The target was Cryptochrome DASH.

Target sequence: MLGSDYSTKFAPWLALGCLSPRKIFEQIREYEKEKVANKSTYWVLFELMWRDFFRFFAAKHGNKIFKLYGVSGGDWEWQSDAKLFQLWARGLTGYPLVDANMRELRATGFMSNRGRQNVASFLALDMKIDWRMGADWFESYLVDYDVASNWGNWVHAAGMTTGRINRFNVIRQSKMYDKDGRYIRHWVPELRSMPVRYIHEPWTLSPDEKLQFGAESYPAPCLDPASFREEGGGKGKGRKRSKGGRRRR

Starting binder, a 93-residue minibinder: DFDYLERLMEDFLSTTSPDDDDFEERLFNTASEFARYIEEEYGKTPEEADISFIQFLAENRDNFTDEEYEKYQRRKRVYRFYNLMMIILRLLQ

Folding the sequences together gives this model.
Amino acid sequence: MLGSDYSTKFAPWLALGCLSPRKIFEQIREYEKEKVANKSTYWVLFELMWRDFFRFFAAKHGNKIFKLYGVSGGDWEWQSDAKLFQLWARGLTGYPLVDANMRELRATGFMSNRGRQNVASFLALDMKIDWRMGADWFESYLVDYDVASNWGNWVHAAGMTTGRINRFNVIRQSKMYDKDGRYIRHWVPELRSMPVRYIHEPWTLSPDEKLQFGAESYPAPCLDPASFREEGGGKGKGRKRSKGGRRRR
Amino acid sequence: DFDYLERLMEDFLSTTSPDDDDFEERLFNTASEFARYIEEEYGKTPEEADISFIQFLAENRDNFTDEEYEKYQRRKRVYRFYNLMMIILRLLQ
């Protein structure tokens, strides 16, 4: 349970490919919830950093998948504006579930699989930002980064695969999977005193009401929330294609 | 430019052990030197520089030669290394 014991315990399994970095990181986070974080837990993170440096040192680790799936899979026009992208990256979108997940990622290098699906859908399908920017940001922060799974998941979230497009309604997801707002309160301190009935949709409050709950610094939503009321969630290929250019490879 | 930062990271990894008594100090000094260099060279925090670089990749990556692609992948790893250092430093508080 000590740091050197922890690091020694995982190193053979990482060398043999028996444990994923994600699985190890999840165990560290569970240990920290039960116990005070200590020197032993950061030794495991340091071991992952060491292994990532050597495993991905070769410049060719980014495979042809980056070029084959390109930017467009249909009639969308992707944007790459850093000003808009940084709202997502820094957890300042005004959508509390998205912001909580992005702030957790930035602070800890961790995000749950459901969190990843929600924020990827929001970036690519709602903000219509080049999904490769999201994949790059995940690479910059994810402790369990794996090039194939990360880019494969982003290609799928962006609707570039042959399957059904799973657009996530981040407001409904927030209400369903963070019912009491505990996850949001933890990662979005501006909302820590927000009543449960408002915490998933703080934009419904007036400026005076936001001030009453200490939420005056939480940003306005970067997208019109009405766009989420009409769909209820992602469904297959609901989007129409145009004759506009589509690049592959 | 990023050759310096890459050497800084490689030097840290090759000369530093988590068992060293001065590990935390060396980690902090390496992260601080990274931030200092990025601010002097680009007038940005490391985070702002990473975001700007991600935008540059989005605008240009379809036209990279294989050599350029490999060069920029190394630069991404330098940013990732910095971010992991900062996460570890936060845990040490």

All structures and binding outcomes here were predicted computationally, and none was measured in an experiment.

The first candidate, S17->F + N83->Y, ranked far worse than the starting design, which remained the current lead. In helix 4 of the binder, N83 had hydrogen-bonded to the target's Y141 and the backbone of S140. Tyrosine still packed against those residues but lost the hydrogen bonds, perhaps because it was too long to use the same partners. The loop edit removed only a faint contact with target W43. Position 83 seemed the likelier cause, though neither edit was tested alone.

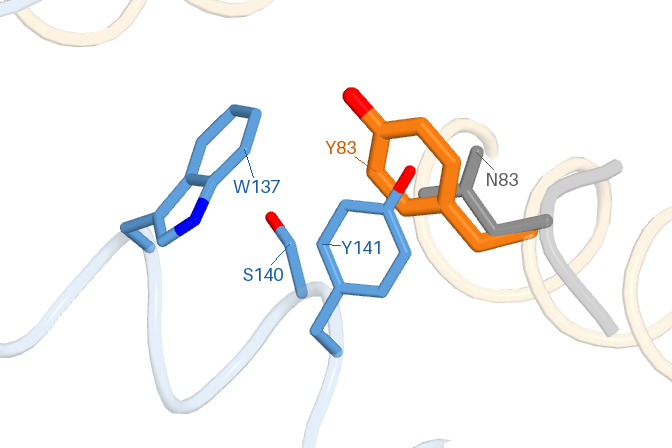
N83->Y beside target W137, S140 and Y141, with the old side chain in gray, the new one in orange and target residues in blue. In every panel, a dashed line is a polar contact in that particular model; a bond that most other predictions lack is treated as absent in the text.

With K76->Y, the binder was predicted to bind far worse than the current lead. K76, in helix 4, had packed against the target's D136 and E139 and formed salt bridges with them. The candidate could not be placed confidently on the target, so its new contacts were unknown. Replacing a flexible, positive side chain with a neutral ring probably removed an important match to this acidic patch.

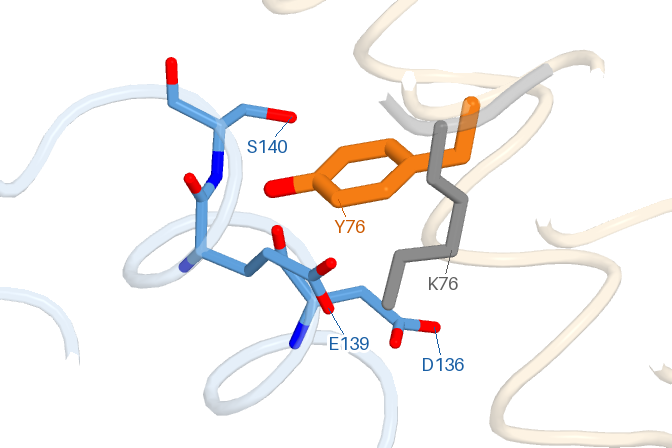
K76->Y laid onto the earlier design's pose, with target D136, E139 and S140.

F64->M + Y79->F scored below the current lead. Binder loop residue 64 exchanged a marginal contact with target K67 for one with N63, while position 79 in helix 4 had no consistent target contact as either residue. The contacts did not explain the decline.

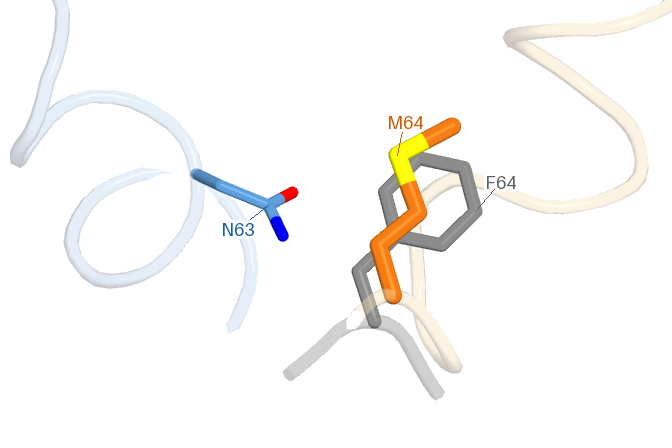
F64->M near target N63.

The pair E47->K + L92->I was expected to give a much weaker binder. E47, in the binder's helix 3, had formed salt bridges with target R90 and R106 and packed against R90 and W137. Lysine put a positive charge beside those arginines, presumably turning attraction into repulsion. Near the binder's C-terminus, I92 also lost the contact that leucine had made with target Y42, so the charge reversal may not have been the whole cause.

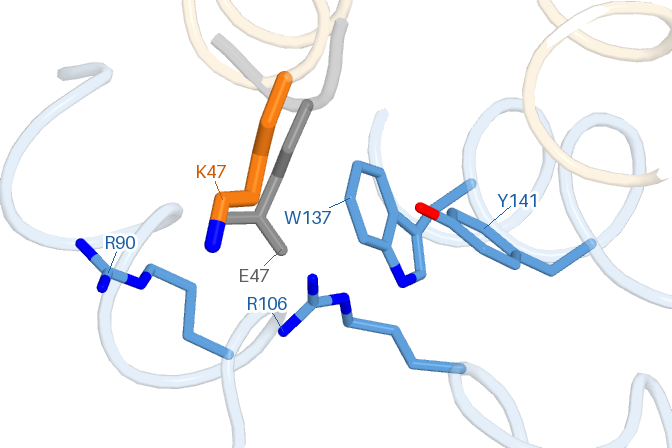
E47->K with target R90, R106, W137 and Y141.

D19->M + R77->L ranked far below the current lead. From helix 4, binder R77 had lain against target F56 and F57 and hydrogen-bonded to their backbone. Leucine, shorter and with no side-chain donor, kept no lasting contact there. Binder loop residue 19 also lost its packing against target W43, and either loss could have contributed.

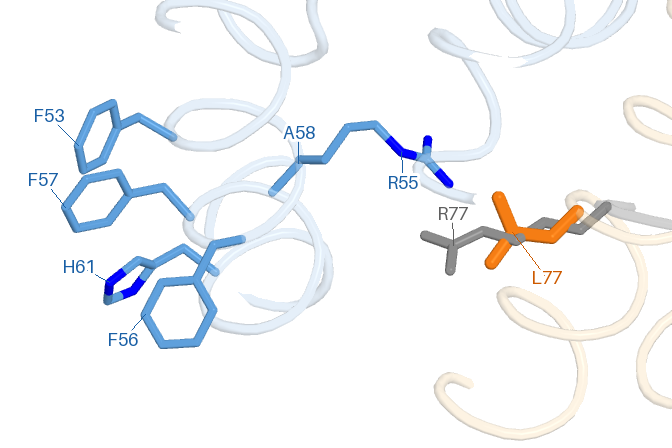
R77->L near target F56, F57 and their neighbors.

L57->R left predicted binding about the same. The leucine, in binder helix 3, had only brushed target D136, whereas arginine formed salt bridges with D136 and E139. Binder K76, however, gave up its salt bridge to E139 while gaining a hydrogen bond to target S140. The arginine may simply have competed for a patch that already had a partner. The starting design remained the current lead.

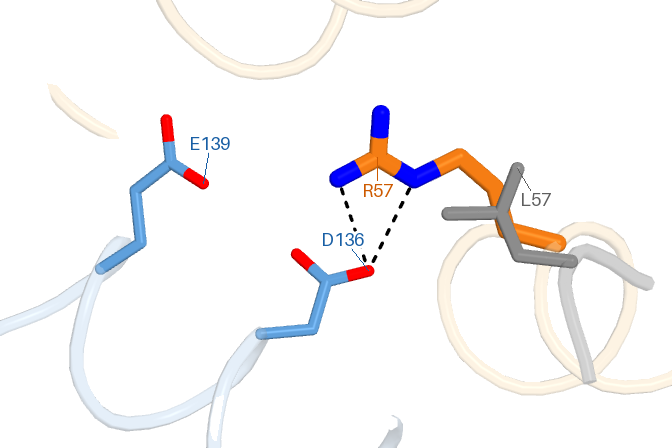
L57->R beside target D136 and E139.

D50->L was predicted to stabilize the complex and became the current lead. The aspartate, in binder helix 3, had hydrogen-bonded to target S140; leucine packed against target W137 instead. Covering an aromatic surface with a hydrophobic side chain was plausibly worth more than a hydrogen bond from a charged group that is costly to bury. The binder also shifted on the target, and its L13, P18 and F23 lost their packing against target W50, W43 and F46, respectively. The gain came despite those losses.

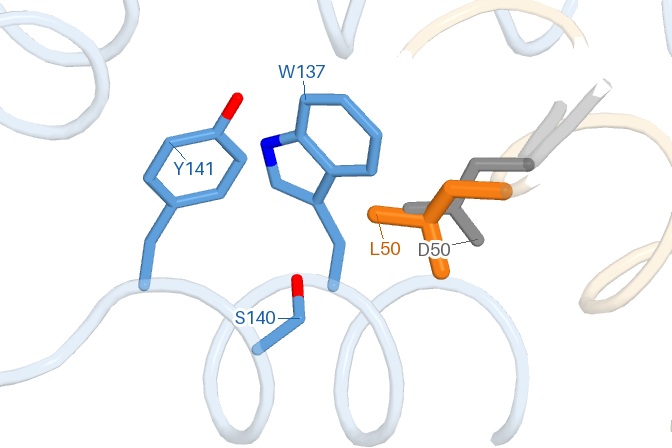
D50->L with target W137, S140 and Y141.

Added to the new lead, E59->H scored about level with it and was not kept. At this helix 3 position, a light touch on target S80 became a hydrogen bond. Binder R90 also gained a hydrogen bond to the backbone of target A107, while binder A58 lost its packing against target D130. These exchanges brought no net predicted benefit.

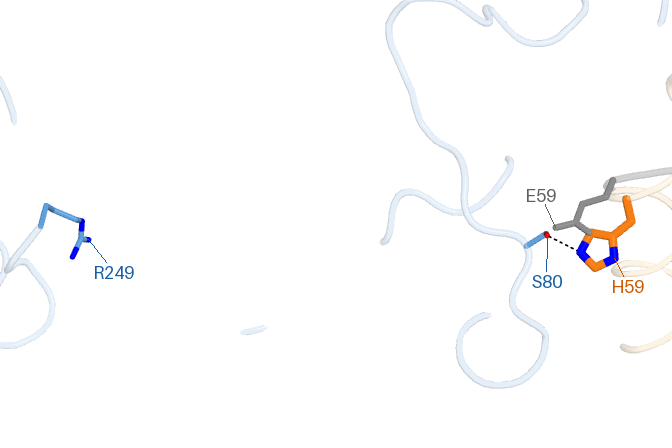
E59->H with target S80 and R249.

R7->D + I88->Q ranked better than the current lead and replaced it, so later candidates carried these edits along with D50->L. Position 7, in binder helix 1, had no regular target contact before or after. In the previous lead's pose, I88 of helix 4 had packed against target P12 and L16. The binder now shifted again, leaving Q88 just grazing target T41. A polar residue may have suited this lightly engaged position, or the charge change at 7 may have acted indirectly. The contacts did not settle which edit helped.

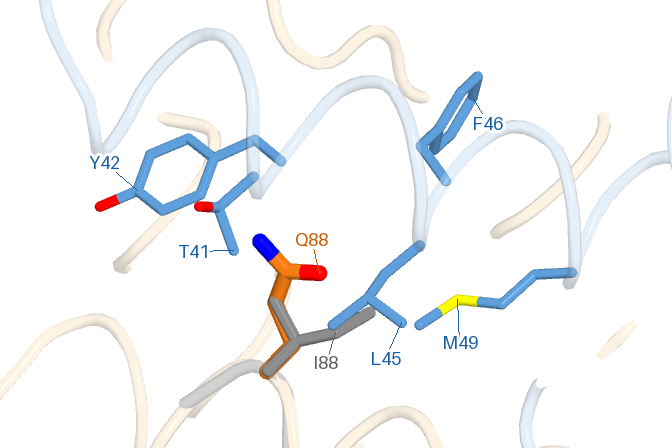
I88->Q with the old binder laid onto the new pose, near target T41, Y42, L45, F46 and M49.

L84->I + M85->T made little difference to predicted binding. Both sites lay in binder helix 4. L84 had only skimmed target Y141 and V143, whereas in a shifted pose I84 packed against target F46 and M49, and T85 came lightly against F46. Binder F12 and F23 also picked up contacts with target W43. More packing on this hydrophobic surface did not improve the ranking, and the pair was dropped.

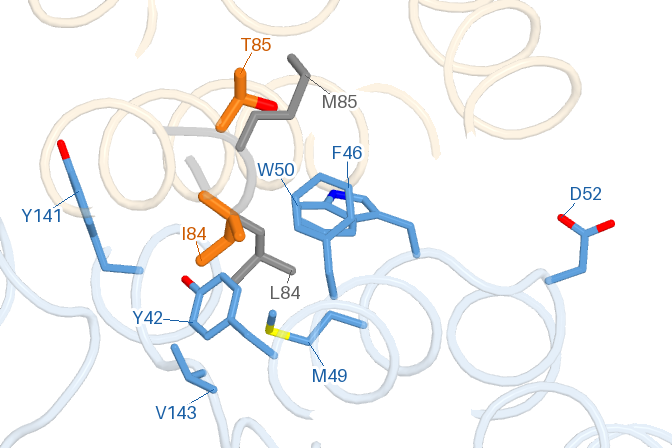
L84->I + M85->T with target F46, M49, Y141, V143 and nearby residues.

F23->P was expected to make the binder weaker than the current lead. Neither residue at this helix 2 position held a contact with the target, although the pose moved. Proline lacks a backbone hydrogen-bond donor and restricts the chain, so it may have disturbed the binder's own structure.

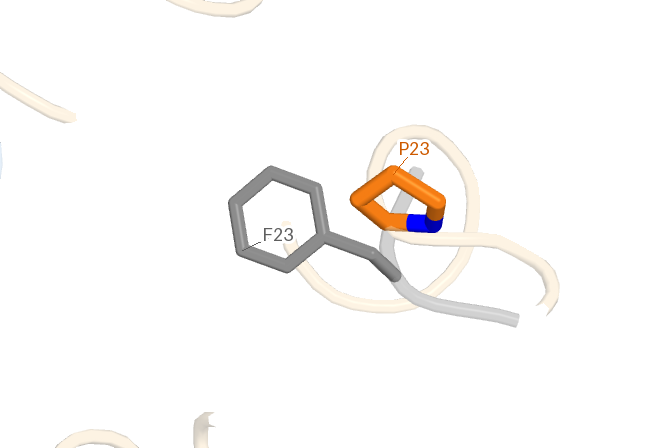
F23->P with the old binder laid onto the new pose and no target residue close enough to draw.

The candidate with L13->F ranked worse than the current lead. L13, in binder helix 1, had no persistent target contact in the lead. Phenylalanine reached target W50, and binder L84 gained packing against target V143. These added contacts did not account for the drop, though the larger ring may have fitted poorly within the binder.

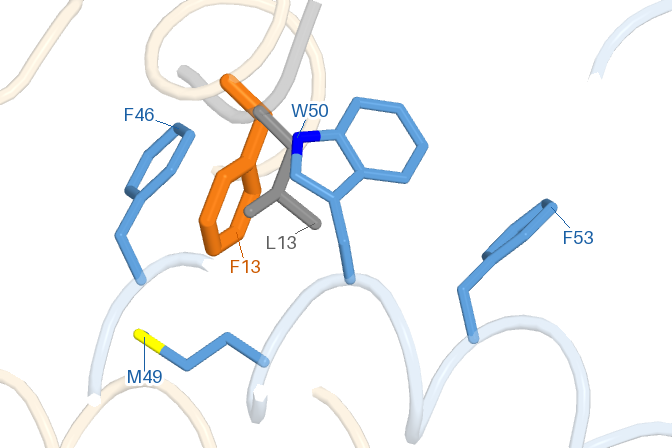
L13->F near target F46, M49, W50 and F53.

Together, F23->N + I54->S were predicted to destabilize the complex greatly. From helix 3, binder I54 had packed among target F85, M133, D136 and W137, but the small, polar serine retained only F85. The pose shifted, and binder A58 and E59 lost their hydrogen bonds to target R132 and S80. N23 made just a faint new contact with target W43. Underfilling the largely hydrophobic site around position 54 was the likeliest cause, although asparagine at 23 could also have unsettled the binder.

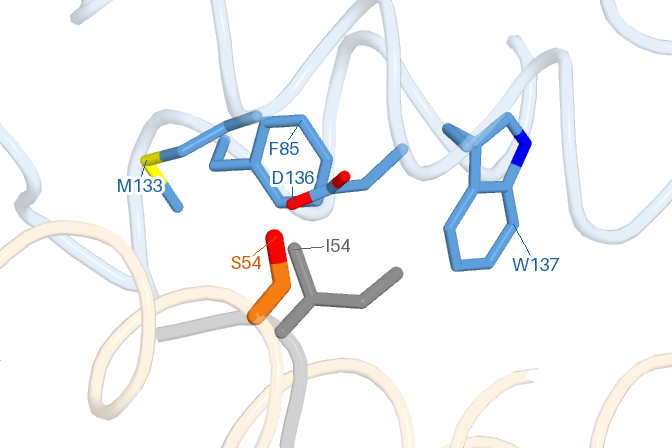
I54->S among target F85, M133, D136 and W137.

Y4->F + Q88->M scored below the current lead. Position 4 in binder helix 1 stayed clear of the target, and methionine at 88 lost glutamine's slight contact with target T41. As the pose shifted, binder I51 also stopped packing against target F85. The result was consistent with a preference for glutamine at 88, but a second edit again prevented a firm conclusion.

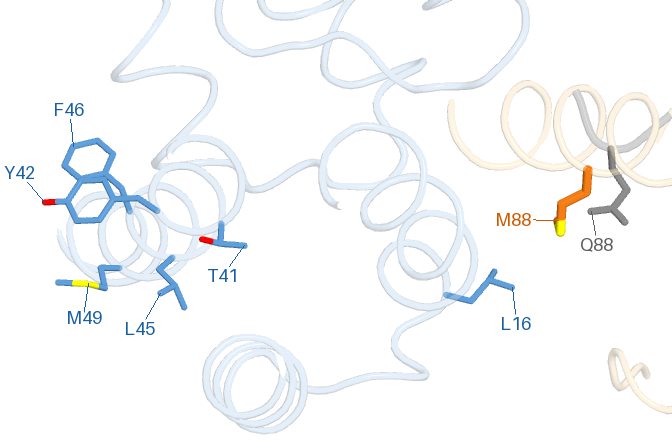
Q88->M near target L16, T41, Y42, L45, F46 and M49.

A binder carrying F12->L + E47->R was predicted to bind far worse than the current lead. Position 12 in helix 1 had no stable target contact either way. R47 packed against target R90 and W137 in a shifted pose, but its positive charge sat close to R90 and R106, where glutamate had made salt bridges. The echo of the earlier lysine candidate, with a different accompanying edit, strengthened the case for an acidic residue here.

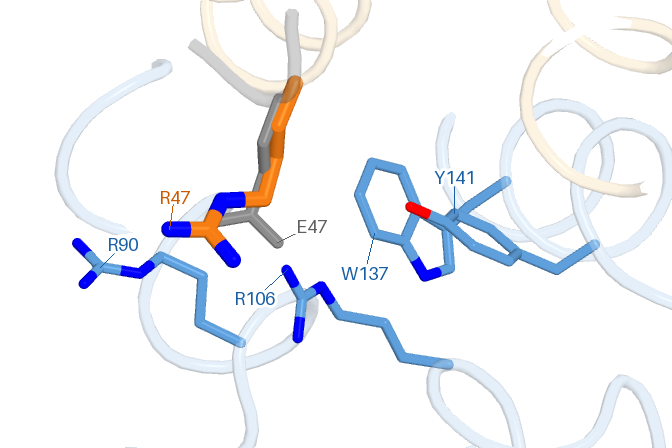
E47->R with target R90, R106, W137 and Y141.

F23->L ranked about even with the current lead and was not adopted. The pose moved, but neither side chain engaged the target consistently. Set beside the poorer proline and asparagine candidates, this suggested that a sizeable hydrophobic residue at 23 supported the binder's own helix 2, and that it need not be aromatic.

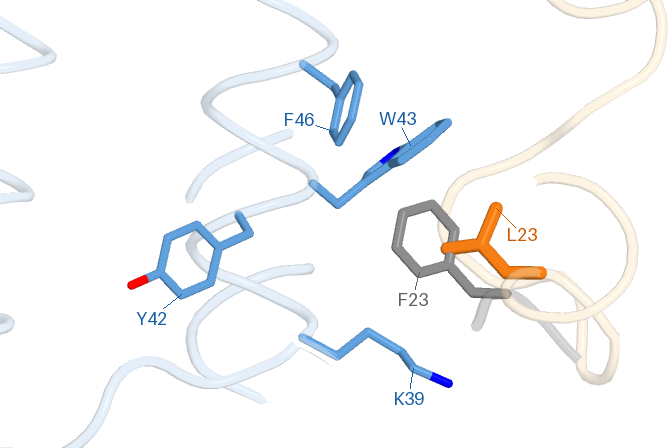
F23->L near target K39, Y42, W43 and F46.

L91->R scored much the same as the current lead, which stayed in place. This position near the end of binder helix 4 had no sustained target contact before or after the edit, despite a change in pose. With no steady partner on the target, the added charge apparently mattered little.

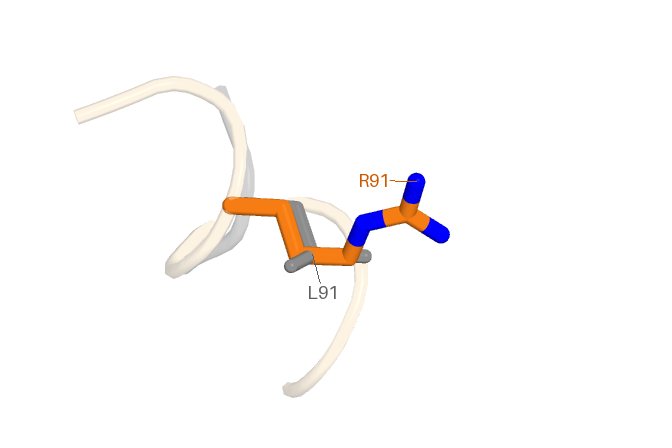
L91->R with the old binder laid onto the new pose and no target residue close enough to draw.

The best design overall carried R7->D + D50->L + I88->Q. It ranked far better than the starting design, and its interface was predicted with confidence.

Final sequence: DFDYLEDLMEDFLSTTSPDDDDFEERLFNTASEFARYIEEEYGKTPEEALISFIQFLAENRDNFTDEEYEKYQRRKRVYRFYNLMMIQLRLLQ

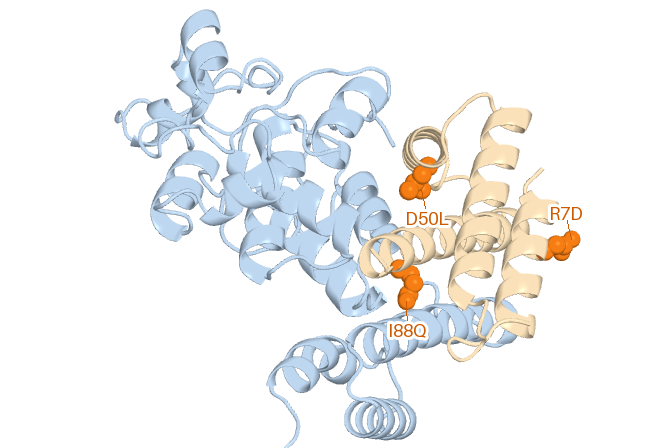
The final complex, with the target in pale blue, the binder in pale orange and side chains that differ from the start as orange spheres.

The predictions favored an interface carried by binder helices 3 and 4 and the loop between them. Its center called for hydrophobic side chains: L50 against target W137, with I51 and I54 covering the surface around target F85, M133 and W137. Leucine in place of aspartate at 50 was the one improvement traced to a single edit, and the candidate with serine at 54 fared badly.

Around that center, the predictions favored complementary charges. Binder E47 faced target R90 and R106, with E48 also pairing with R90. Binder K76 met target D136 and E139, while the loop residues R61 and D62 paired with target D136 and R132. In helix 4, binder N83 supplied a compact amide for hydrogen bonds to target S140 and Y141, and binder R80 reached the backbone of target E139 and L142, though R80 was never varied. Glutamine at 88 and aspartate at 7 were favored only as a pair.

The predictions argued against tyrosine at binder position 76 and proline at 23. On the evidence of paired edits, they also argued against a positive charge at 47, a small polar residue at 54, a bulky ring at 83 and possibly leucine at 77. Extra contact with the target's W43, F46, M49 and W50 surface brought no predicted gain, nor did a further positive charge beside D136 and E139. What ranked best was a well-filled hydrophobic site at W137 with the surrounding salt bridges and hydrogen bonds intact.